The target is the hydrogenase maturation protease HycI from Synergistales.

Target sequence: MENELSSFEVHLWGLGNRLRGDDGVGVYIAESLIPIAPPWMRVVVCETVPENYTPWLLRDRPKELIIVDAANMGLKAGSVRRLALDELAEAVFETHGITLPLILGPHLGWLAVTAIGIQPEQLSLSLDLSTAVRRAASAVISIILNGTWQKIPRLHQRKRSPK

The starting binder, 85 residues long: SDEEREYRELLAEYYYLAAQYYLSLAKRYDPDDPRRRRYLEIATTYYERLEALFRQIDVSYFSERMQRLYYRLEQLGAALAAAAR

A model of the two together, with the target as the first chain:
């Protein structure tokens, strides 16, 4: 019924605040992907309100949701890591990430969630991405288009202190 | 529009699923566990959002999906109240 209406196997959510420098990286990646995304992927520019886009998960019932956001991972600026959802929620710079486990909880029994975190360099008021983060964004865009996001190295630091 | 109606119905379905999910999660914790209270508060918030959505729609325009959710709304409210005791 609802599952027979879905044409998208994967959803991608670009999260972040485009006004806060490198915290706009998820939005930048999603906007860059929209005109070139493969037909099996729905790309959504969520910005800071991912809760507004949960209805489309029920419409399409994708097998996987990819979330792209800036994340404080204690790594060199521009580092890219694959995260579990709870790891992303602890690492994000905006309150929208803290609510992700809450808004996605009802779906975790059927939906695979992959988070991609990008270590920011600067978060001051700016529409621009730093050079390191812009290069990381280009790499992530290529990884998404090639279907290889599961090869992104995991963040394995459960005891890592926030920066 | 038809897209706005579809979005609203999917949103109602999400609120119902979320309320049920957090109610079920709360029930896994003892009455004195602060996580039970926290999850009940989350479930109640989603219930209230669902109730508010139903108040925005003339009952004469309820789709079959919305009618099914509407009939379950009172049961959900009662279950939330029972779990809070």
């Amino acid at each position: 019924m609802e599952n027979e209406l879905s044409s998208f196997e994967v959803h991608l959510w670009g999260l972040g605040n485009r006004l806060r420098g490198d915290d706009g990286v998820g939005v930048y990646i999603a906007e860059s992907l929209i005109p070139i995304a493969p037909p099996w992927m729905r790309v959504v520019v969520c910005e800071t309100v991912p809760e507004n886009y949960t209805p489309w998960l029920l419409r399409d019932r994708p097998k996987e949701l990819i979330i792209v956001d800036a994340a404080n991972m204690g790594l060199k600026a521009g580092s890219v890591r694959r995260l579990a959802l709870d790891e992303l929620a602890e690492a994000v710079f905006e309150t929208h990430g803290i609510t992700l486990p809450l808004i996605l909880g009802p779906h975790l029994g059927w939906l695979a969630v992959t988070a991609i975190g990008i270590q920011p360099e600067q978060l001051s008021l700016s529409l621009d991405l730093s050079t390191a983060v812009r290069r990381a964004a280009s790499a992530v865009i290529s990884i998404i288009l090639n279907g290889t996001w599961q090869k992104i190295p995991r963040l394995h630091q459960r005891k890592r202190s926030p920066k | 529009s038809d897209e706005e109606r579809e979005y609203r119905e999917l949103l109602a379905e999400y609120y119902y699923l979320a309320a049920q999910y957090y109610l079920s999660l709360a029930k896994r914790y003892d009455p004195d566990d602060p996580r039970r209270r926290r999850y009940l508060e989350i479930a109640t918030t989603y219930y209230e959002r669902l109730e508010a959505l139903f108040r925005q729609i003339d009952v004469s325009y309820f789709s079959e999906r919305m009618q099914r959710l509407y009939y379950r709304l009172e049961q959900l409210g009662a279950a939330l109240a029972a779990a809070a005791r």

Everything said here about binding, the structures and the outcomes alike, rests on computer prediction and not on measurement.

The first variant carries two replacements in the binder's helix 1: Y to S at position 14 and Y to F at position 21. Effect on target engagement: predicted to be greatly reduced relative to the running best, which here is the starting design. In that design, Y14 lies against T54 and H107 of the target and hydrogen-bonds to the backbone of I103, while Y21 sits against G105 and P106. With both replaced, the model no longer places the binder with confidence, so there are no new contacts to trust. Serine is much smaller than tyrosine and has no ring, which probably costs contact at position 14. Y21F removes only a hydroxyl, and its share of the loss can't be separated. The starting design stays the running best.

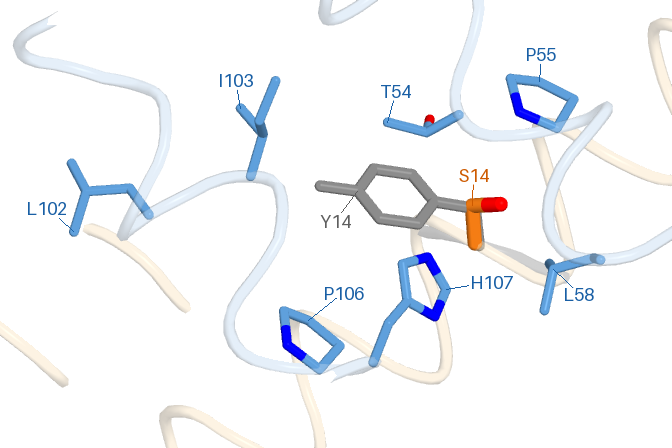
Close-up of Y14S laid onto the earlier design's pose, with the old side chain in gray, the new one in orange and target residues including T54, I103 and H107 in blue. These views use one predicted model apiece and draw its polar contacts as dashes; the text follows the consensus of the predictions, so the two can differ.

The next variant has L to E at position 11 and Y to H at position 21, both in helix 1. The pair appears strongly detrimental to binding in the prediction. L11 rests on the target's P55, and Y21 on G105 and P106. After the replacements, the prediction doesn't settle on a reliable placement. Glutamate puts a negative charge where a greasy side chain met a proline, and that is a likely part of the problem. Histidine keeps a ring, but a smaller and more polar one. We can't say how the damage divides, and the starting design is kept.

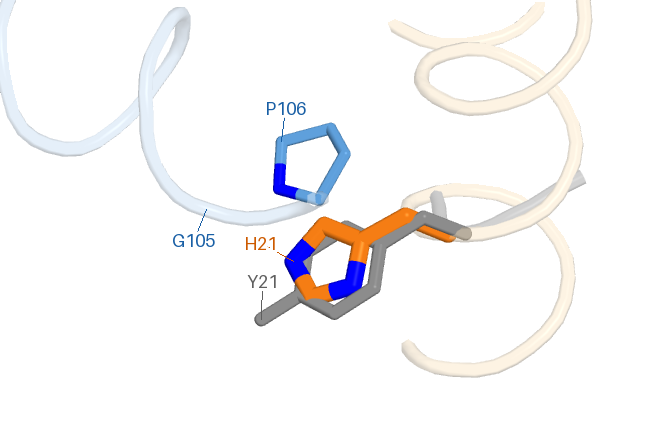
Close-up of Y21H laid onto the earlier design's pose, with target residues G105 and P106.

Now helix 2, with I to V at position 42 and Q to S at position 56. These replacements are predicted to make binding stronger, by a plain margin. I42 sits against L102 of the target, and V42 does the same. Position 56 has no steady contact with the target before or after. So the contacts don't explain the gain; they show only that valine, slightly smaller and still greasy, can hold the same spot. Nor can we say which replacement matters. Both are carried forward, and this variant becomes the running best.

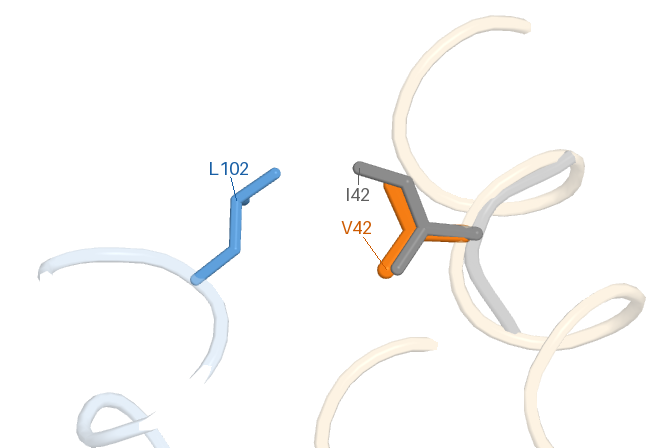
Close-up of I42V, with target residue L102.

On that background, we take L to M at position 10 and L to F at position 17, both in helix 1. The variant is thought to leave this binder far less able to bind the target, according to the prediction. L10 is a busy residue: it touches P55, W56, L58 and R59. L17 lies against L58. Both newcomers are still hydrophobic, yet the model loses confidence in the whole arrangement. Perhaps the changed size and shape fit less well here, since greasiness alone is preserved. Neither replacement is tested by itself, and neither is kept.

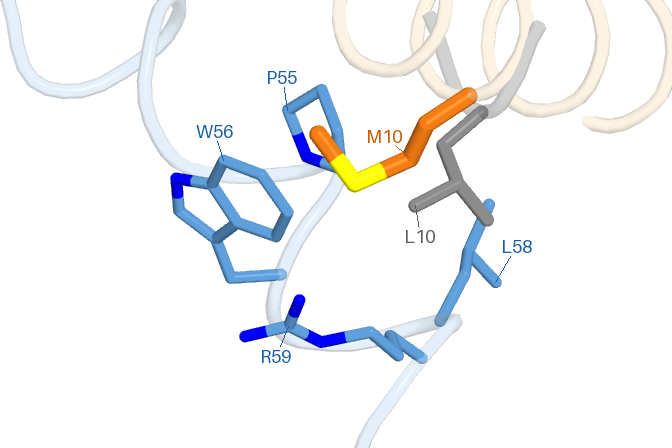
Close-up of L10M laid onto the earlier design's pose, with target residues P55, W56, L58 and R59.

The following variant places lysine at two helix 1 positions, L to K at 10 and Y to K at 22. Effect on target engagement: a large predicted reduction relative to the running best. We've met L10 and its four neighbours. Y22 sits against L102 and P106 and also hydrogen-bonds to the backbone of L102. With lysines at both places, no dependable placement comes out. Two positive charges now replace side chains that met mostly hydrophobic surface, and at position 10 the target's own positive R59 is close by. That likely hurts, though the two lysines can't be judged apart. The running best is unchanged.

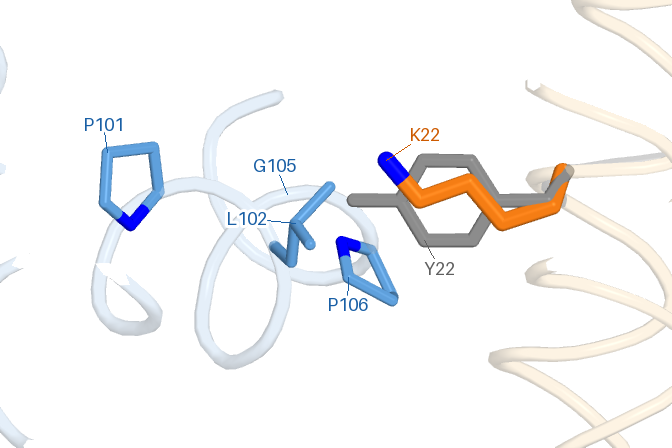
Close-up of Y22K laid onto the earlier design's pose, with target residues P101, L102, G105 and P106.

Staying in helix 1, we have E to K at position 13 and Y to F at position 15. This combination appears highly detrimental to binding in the prediction. On the old contacts, that is a surprise: E13 only grazes L58, and Y15 only grazes E51. Still, the modelled complex becomes unreliable. The larger chemical change is at 13, where a negative charge turns positive, and that may matter more than the light contact suggests. But the contacts don't settle it, and Y15F is never seen alone. Both replacements are dropped.

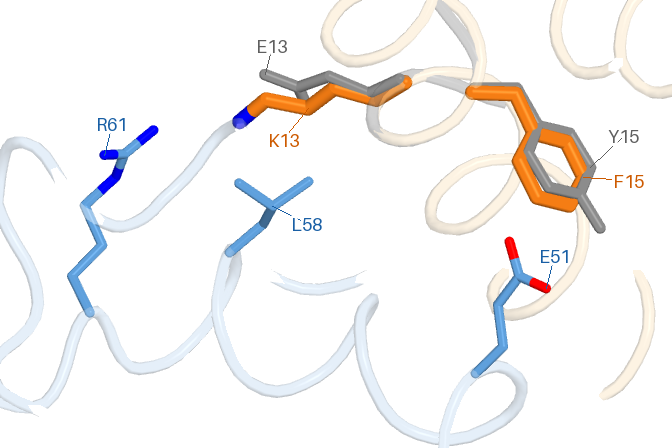
Close-up of Y15F and E13K laid onto the earlier design's pose, with target residues E51, L58 and R61.

Next come two glycines in helix 1, E to G at position 13 and Y to G at position 14. Together they are predicted to make binding much weaker. In the running best, Y14 touches E51, T54 and H107 and keeps its hydrogen bond to the backbone of I103, while E13 brushes L58. Glycine has no side chain, so what these two side chains did is simply gone, and the model can't place the binder confidently. Glycine also tends to loosen a helix, so lost contact may not be the whole story. The running best stands.

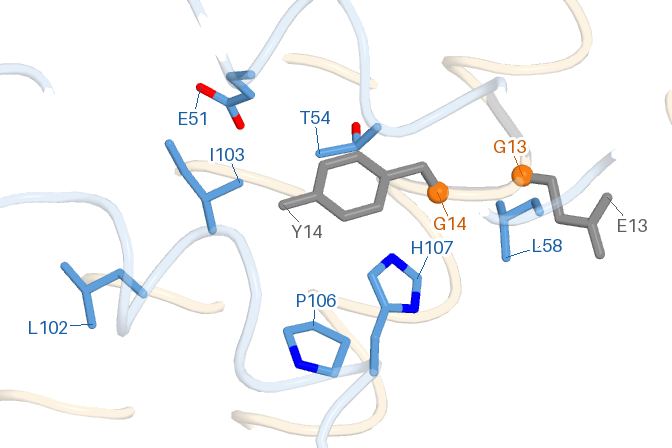
Close-up of Y14G and E13G laid onto the earlier design's pose, with target residues E51, T54, L58, L102, I103, P106 and H107.

This variant pairs Y to S at position 14 with R to K at position 49, the latter in helix 2. It is thought to leave this binder far less able to bind the target, again by prediction. Here we do get a pose to read. S14 makes a hydrogen bond to the target's T54, but the contacts with E51 and H107 and the bond to the I103 backbone are gone. R49 had a salt bridge with E51; K49 keeps the positive charge but only skims E51 and I98. A small side chain with one hydrogen bond probably can't replace the broad contact of tyrosine. The weakened charge pairing may add to the loss, and the variant is set aside.

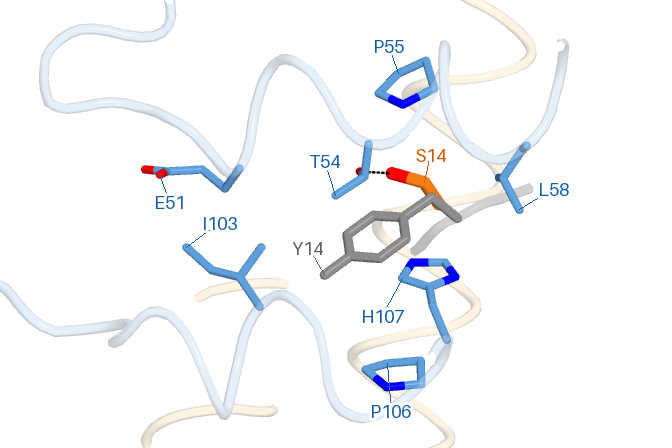
Close-up of Y14S, with target residues including E51, T54, I103 and H107.

We return to position 10 with L to K, joined by A to V at position 18, both in helix 1. Effect on target engagement: predicted to be far reduced relative to the running best. L10 still spans P55, W56, L58 and R59 before the change, and A18 just grazes P106. Afterwards the placement can't be trusted. Lysine brings a positive charge to a mostly greasy patch that includes a positive arginine, which is a reasonable suspect. Valine is bulkier than alanine, so it isn't cleared either. Neither goes forward.

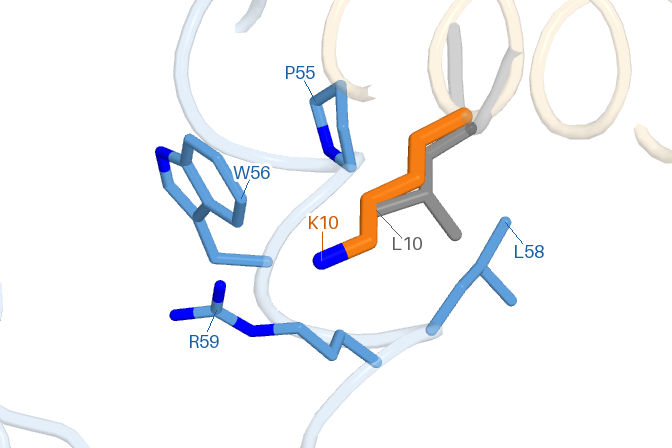
Close-up of L10K laid onto the earlier design's pose, with target residues P55, W56, L58 and R59.

Now Y to I at position 22 in helix 1, with Y to F at position 46 in helix 2. The pair appears beneficial to binding, a plain predicted improvement. I22 still sits against L102, but gives up the hydrogen bond to that residue's backbone and the contact with P106. Y46 had hydrogen-bonded to E51; F46 rests on I98 instead. Elsewhere, Y39 now reaches L102 and V42 reaches I98, while L10 lets go of W56 and Y14 lets go of H107. One reading is that greasy contact around I98 and L102 outweighs the lost polar contacts. We can't divide the credit between the two replacements. Both are kept, and this is the new running best.

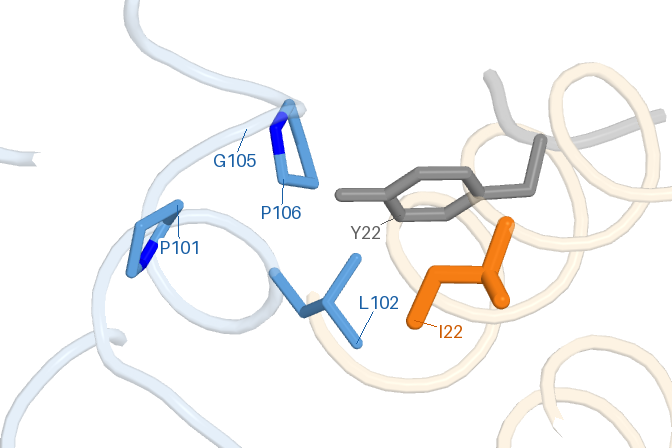
Close-up of Y22I, with target residues P101, L102, G105 and P106.

On the new background, we look at E to K at position 3 and E to R at position 13, both in helix 1. These replacements are predicted to make binding much weaker. E3 only skims W56, and E13 now lies against L58. With both changed, the model gives no placement to rely on. Each replacement turns a negative charge positive, and the target's R59 lies in this region, so repulsion is a possible cause. The contacts alone don't prove it. The running best remains in place.

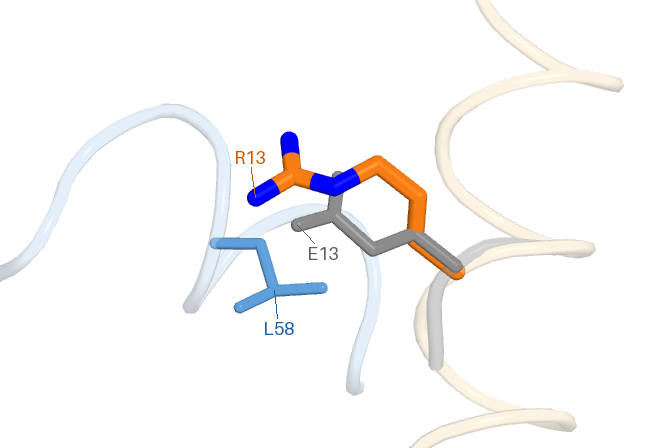
Close-up of E13R laid onto the earlier design's pose, with target residue L58.

The next variant has Y to D at position 14 and Y to F at position 21. It is thought to leave this binder far less able to bind the target, in the model's estimate. Y14 now sits against T54 and I103, still bonded to the I103 backbone, and Y21 holds its place on G105 and P106. After the change, the complex isn't predicted with confidence. Aspartate is small and negatively charged, a poor stand-in for a large aromatic ring. Y21F comes along again, so its own effect remains hidden. Neither replacement is retained.

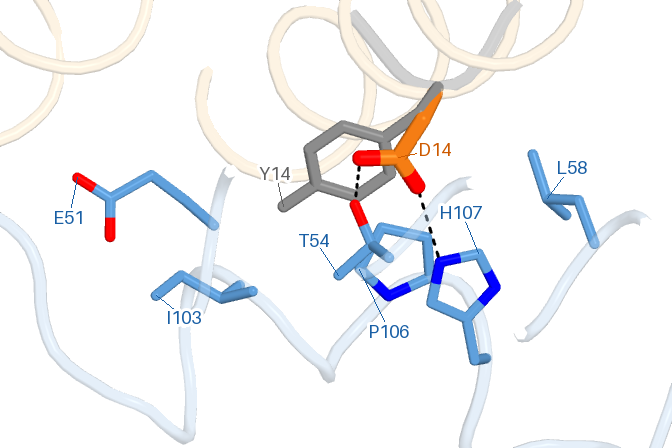
Close-up of Y14D, with target residues E51, T54, L58, I103, P106 and H107.

Here is A to S at position 18 with Y to F at position 21, both in helix 1. Effect on target engagement: strongly reduced relative to the running best, by prediction. A18 barely meets P106, and Y21 sits on G105 and P106. Both changes are small, a hydroxyl added at one place and one removed at the other, yet the placement becomes uncertain. The contacts don't explain so large a loss. Position 21 may need its hydroxyl, or position 18 may not tolerate serine; this pair can't tell us which. We go on from the same running best.

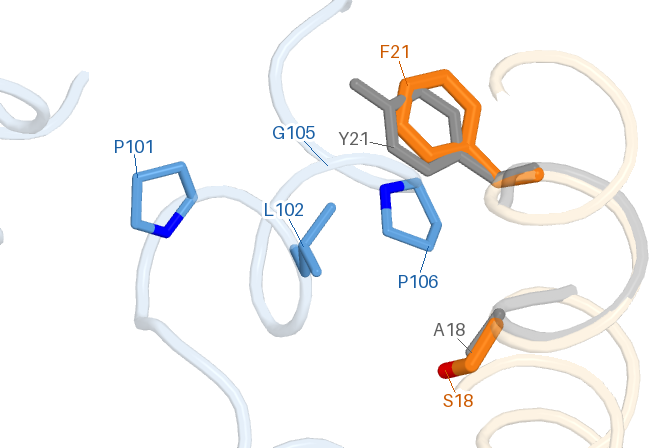
Close-up of Y21F and A18S laid onto the earlier design's pose, with target residues P101, L102, G105 and P106.

Next, L to F at position 10 and Y to K at position 14. The combination appears severely detrimental to binding, as modelled. L10 touches P55 and R59 in the running best, and Y14 touches T54 and I103. With phenylalanine and lysine there, the prediction offers no firm pose. Lysine loses the aromatic ring and adds a charge, which likely suits this spot badly. Phenylalanine is greasy but bulkier than leucine, and may not fit. Both are left behind.

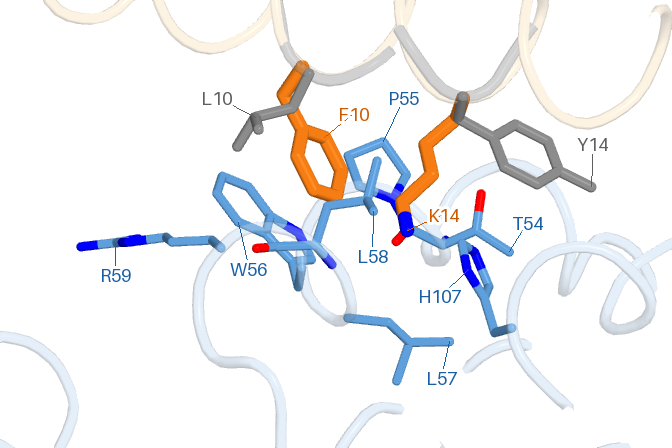
Close-up of Y14K and L10F laid onto the earlier design's pose, with target residues T54, P55, W56, L57, L58, R59 and H107.

This variant combines L to E at position 11 in helix 1 with Y to Q at position 39 in helix 2. The two are predicted to make binding far weaker. L11 lies on P55, and Y39 on L102. Once they're replaced, the modelled interface can't be relied on. Both changes put a more polar side chain against a hydrophobic target residue, which probably explains part of the loss. How much belongs to each is open, and the running best holds.

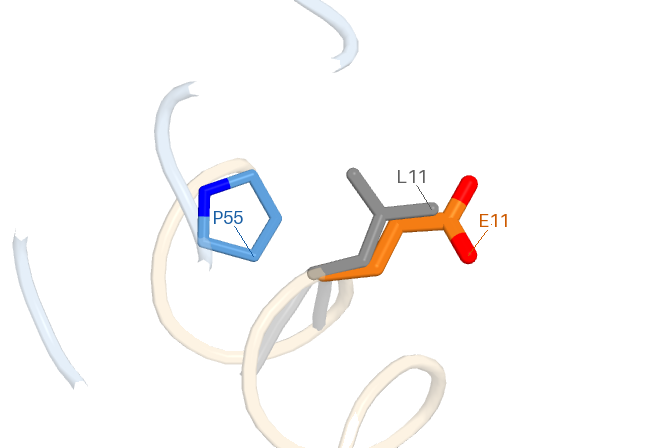
Close-up of L11E laid onto the earlier design's pose, with target residue P55.

We turn to E to L at position 13 in helix 1 and F to W at position 46 in helix 2. The variant is thought to leave this binder much less able to bind the target, so the prediction says. E13 sits against L58, and F46 against I98. One might expect leucine to like L58, but no trustworthy placement appears. Tryptophan is larger than phenylalanine and may crowd its site; equally, losing the negative charge at 13 may matter. The two can't be separated, and F46 and E13 both stay.

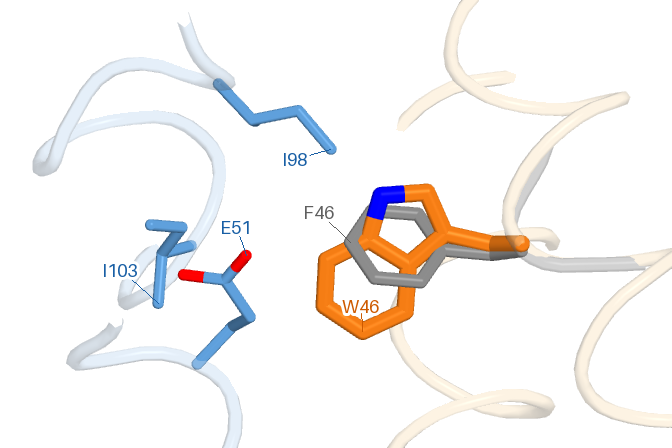
Close-up of F46W laid onto the earlier design's pose, with target residues E51, I98 and I103.

Then Y to V at position 21 in helix 1, with Y to F at position 39 in helix 2. Effect on target engagement: predicted to fall far below the running best. Y21 rests on G105 and P106, and Y39 on L102. With both replaced, the model is unsure where the binder sits. Valine is smaller than tyrosine and has no ring, so it probably covers less of that glycine and proline. Y39F removes just a hydroxyl, and its part is unknown. The running best is untouched.

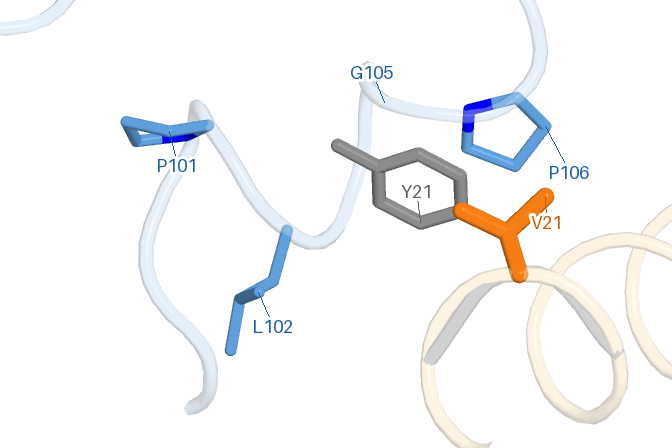
Close-up of Y21V laid onto the earlier design's pose, with target residues P101, L102, G105 and P106.

So the overall best is the variant with Y22I and Y46F, built on I42V and Q56S, and it is predicted to bind better than the starting design.

Its sequence: SDEEREYRELLAEYYYLAAQYILSLAKRYDPDDPRRRRYLEVATTFYERLEALFRSIDVSYFSERMQRLYYRLEQLGAALAAAAR

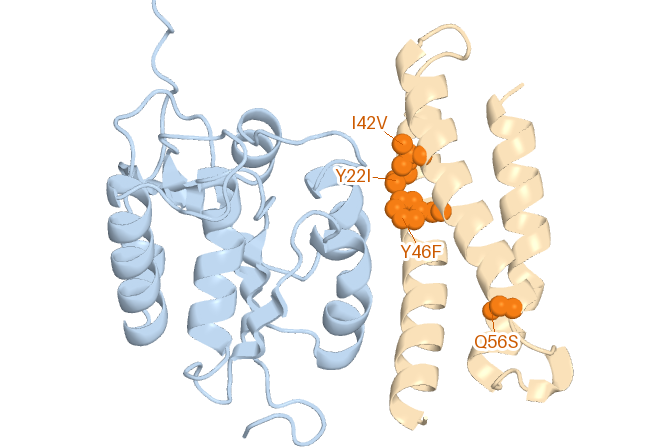
The whole final complex, with the target in pale blue, the binder in pale orange and the side chains that differ from the start as orange spheres.

What does this target want from a binder? The predictions favor a greasy, well-fitted helix 1. Leucines at 10, 11 and 17 meet P55, L58 and R59, and none of the replacements tried there helps, whether charged or simply a different greasy shape. Y14 looks like a centrepiece: serine, glycine, aspartate and lysine all come with large predicted losses, though always alongside another replacement, so a large aromatic side chain that can also hydrogen-bond to the I103 backbone seems best. Y21, on G105 and P106, is also best left as tyrosine, though every test of it came with a partner.

Around I98 and L102, the predictions favor hydrophobic side chains: I22, Y39, V42 and F46. Polar contacts can apparently be traded away at 22 and 46, but lysine at 22 and tryptophan at 46 both sit in variants that fare badly. Keep the negative charges too. E6 pairs with R59, and E13 has no successful substitute among lysine, glycine, arginine and leucine, although none was tried alone. Above all, the predictions favor keeping new charge off the greasy contacts and not shrinking the tyrosine at 14.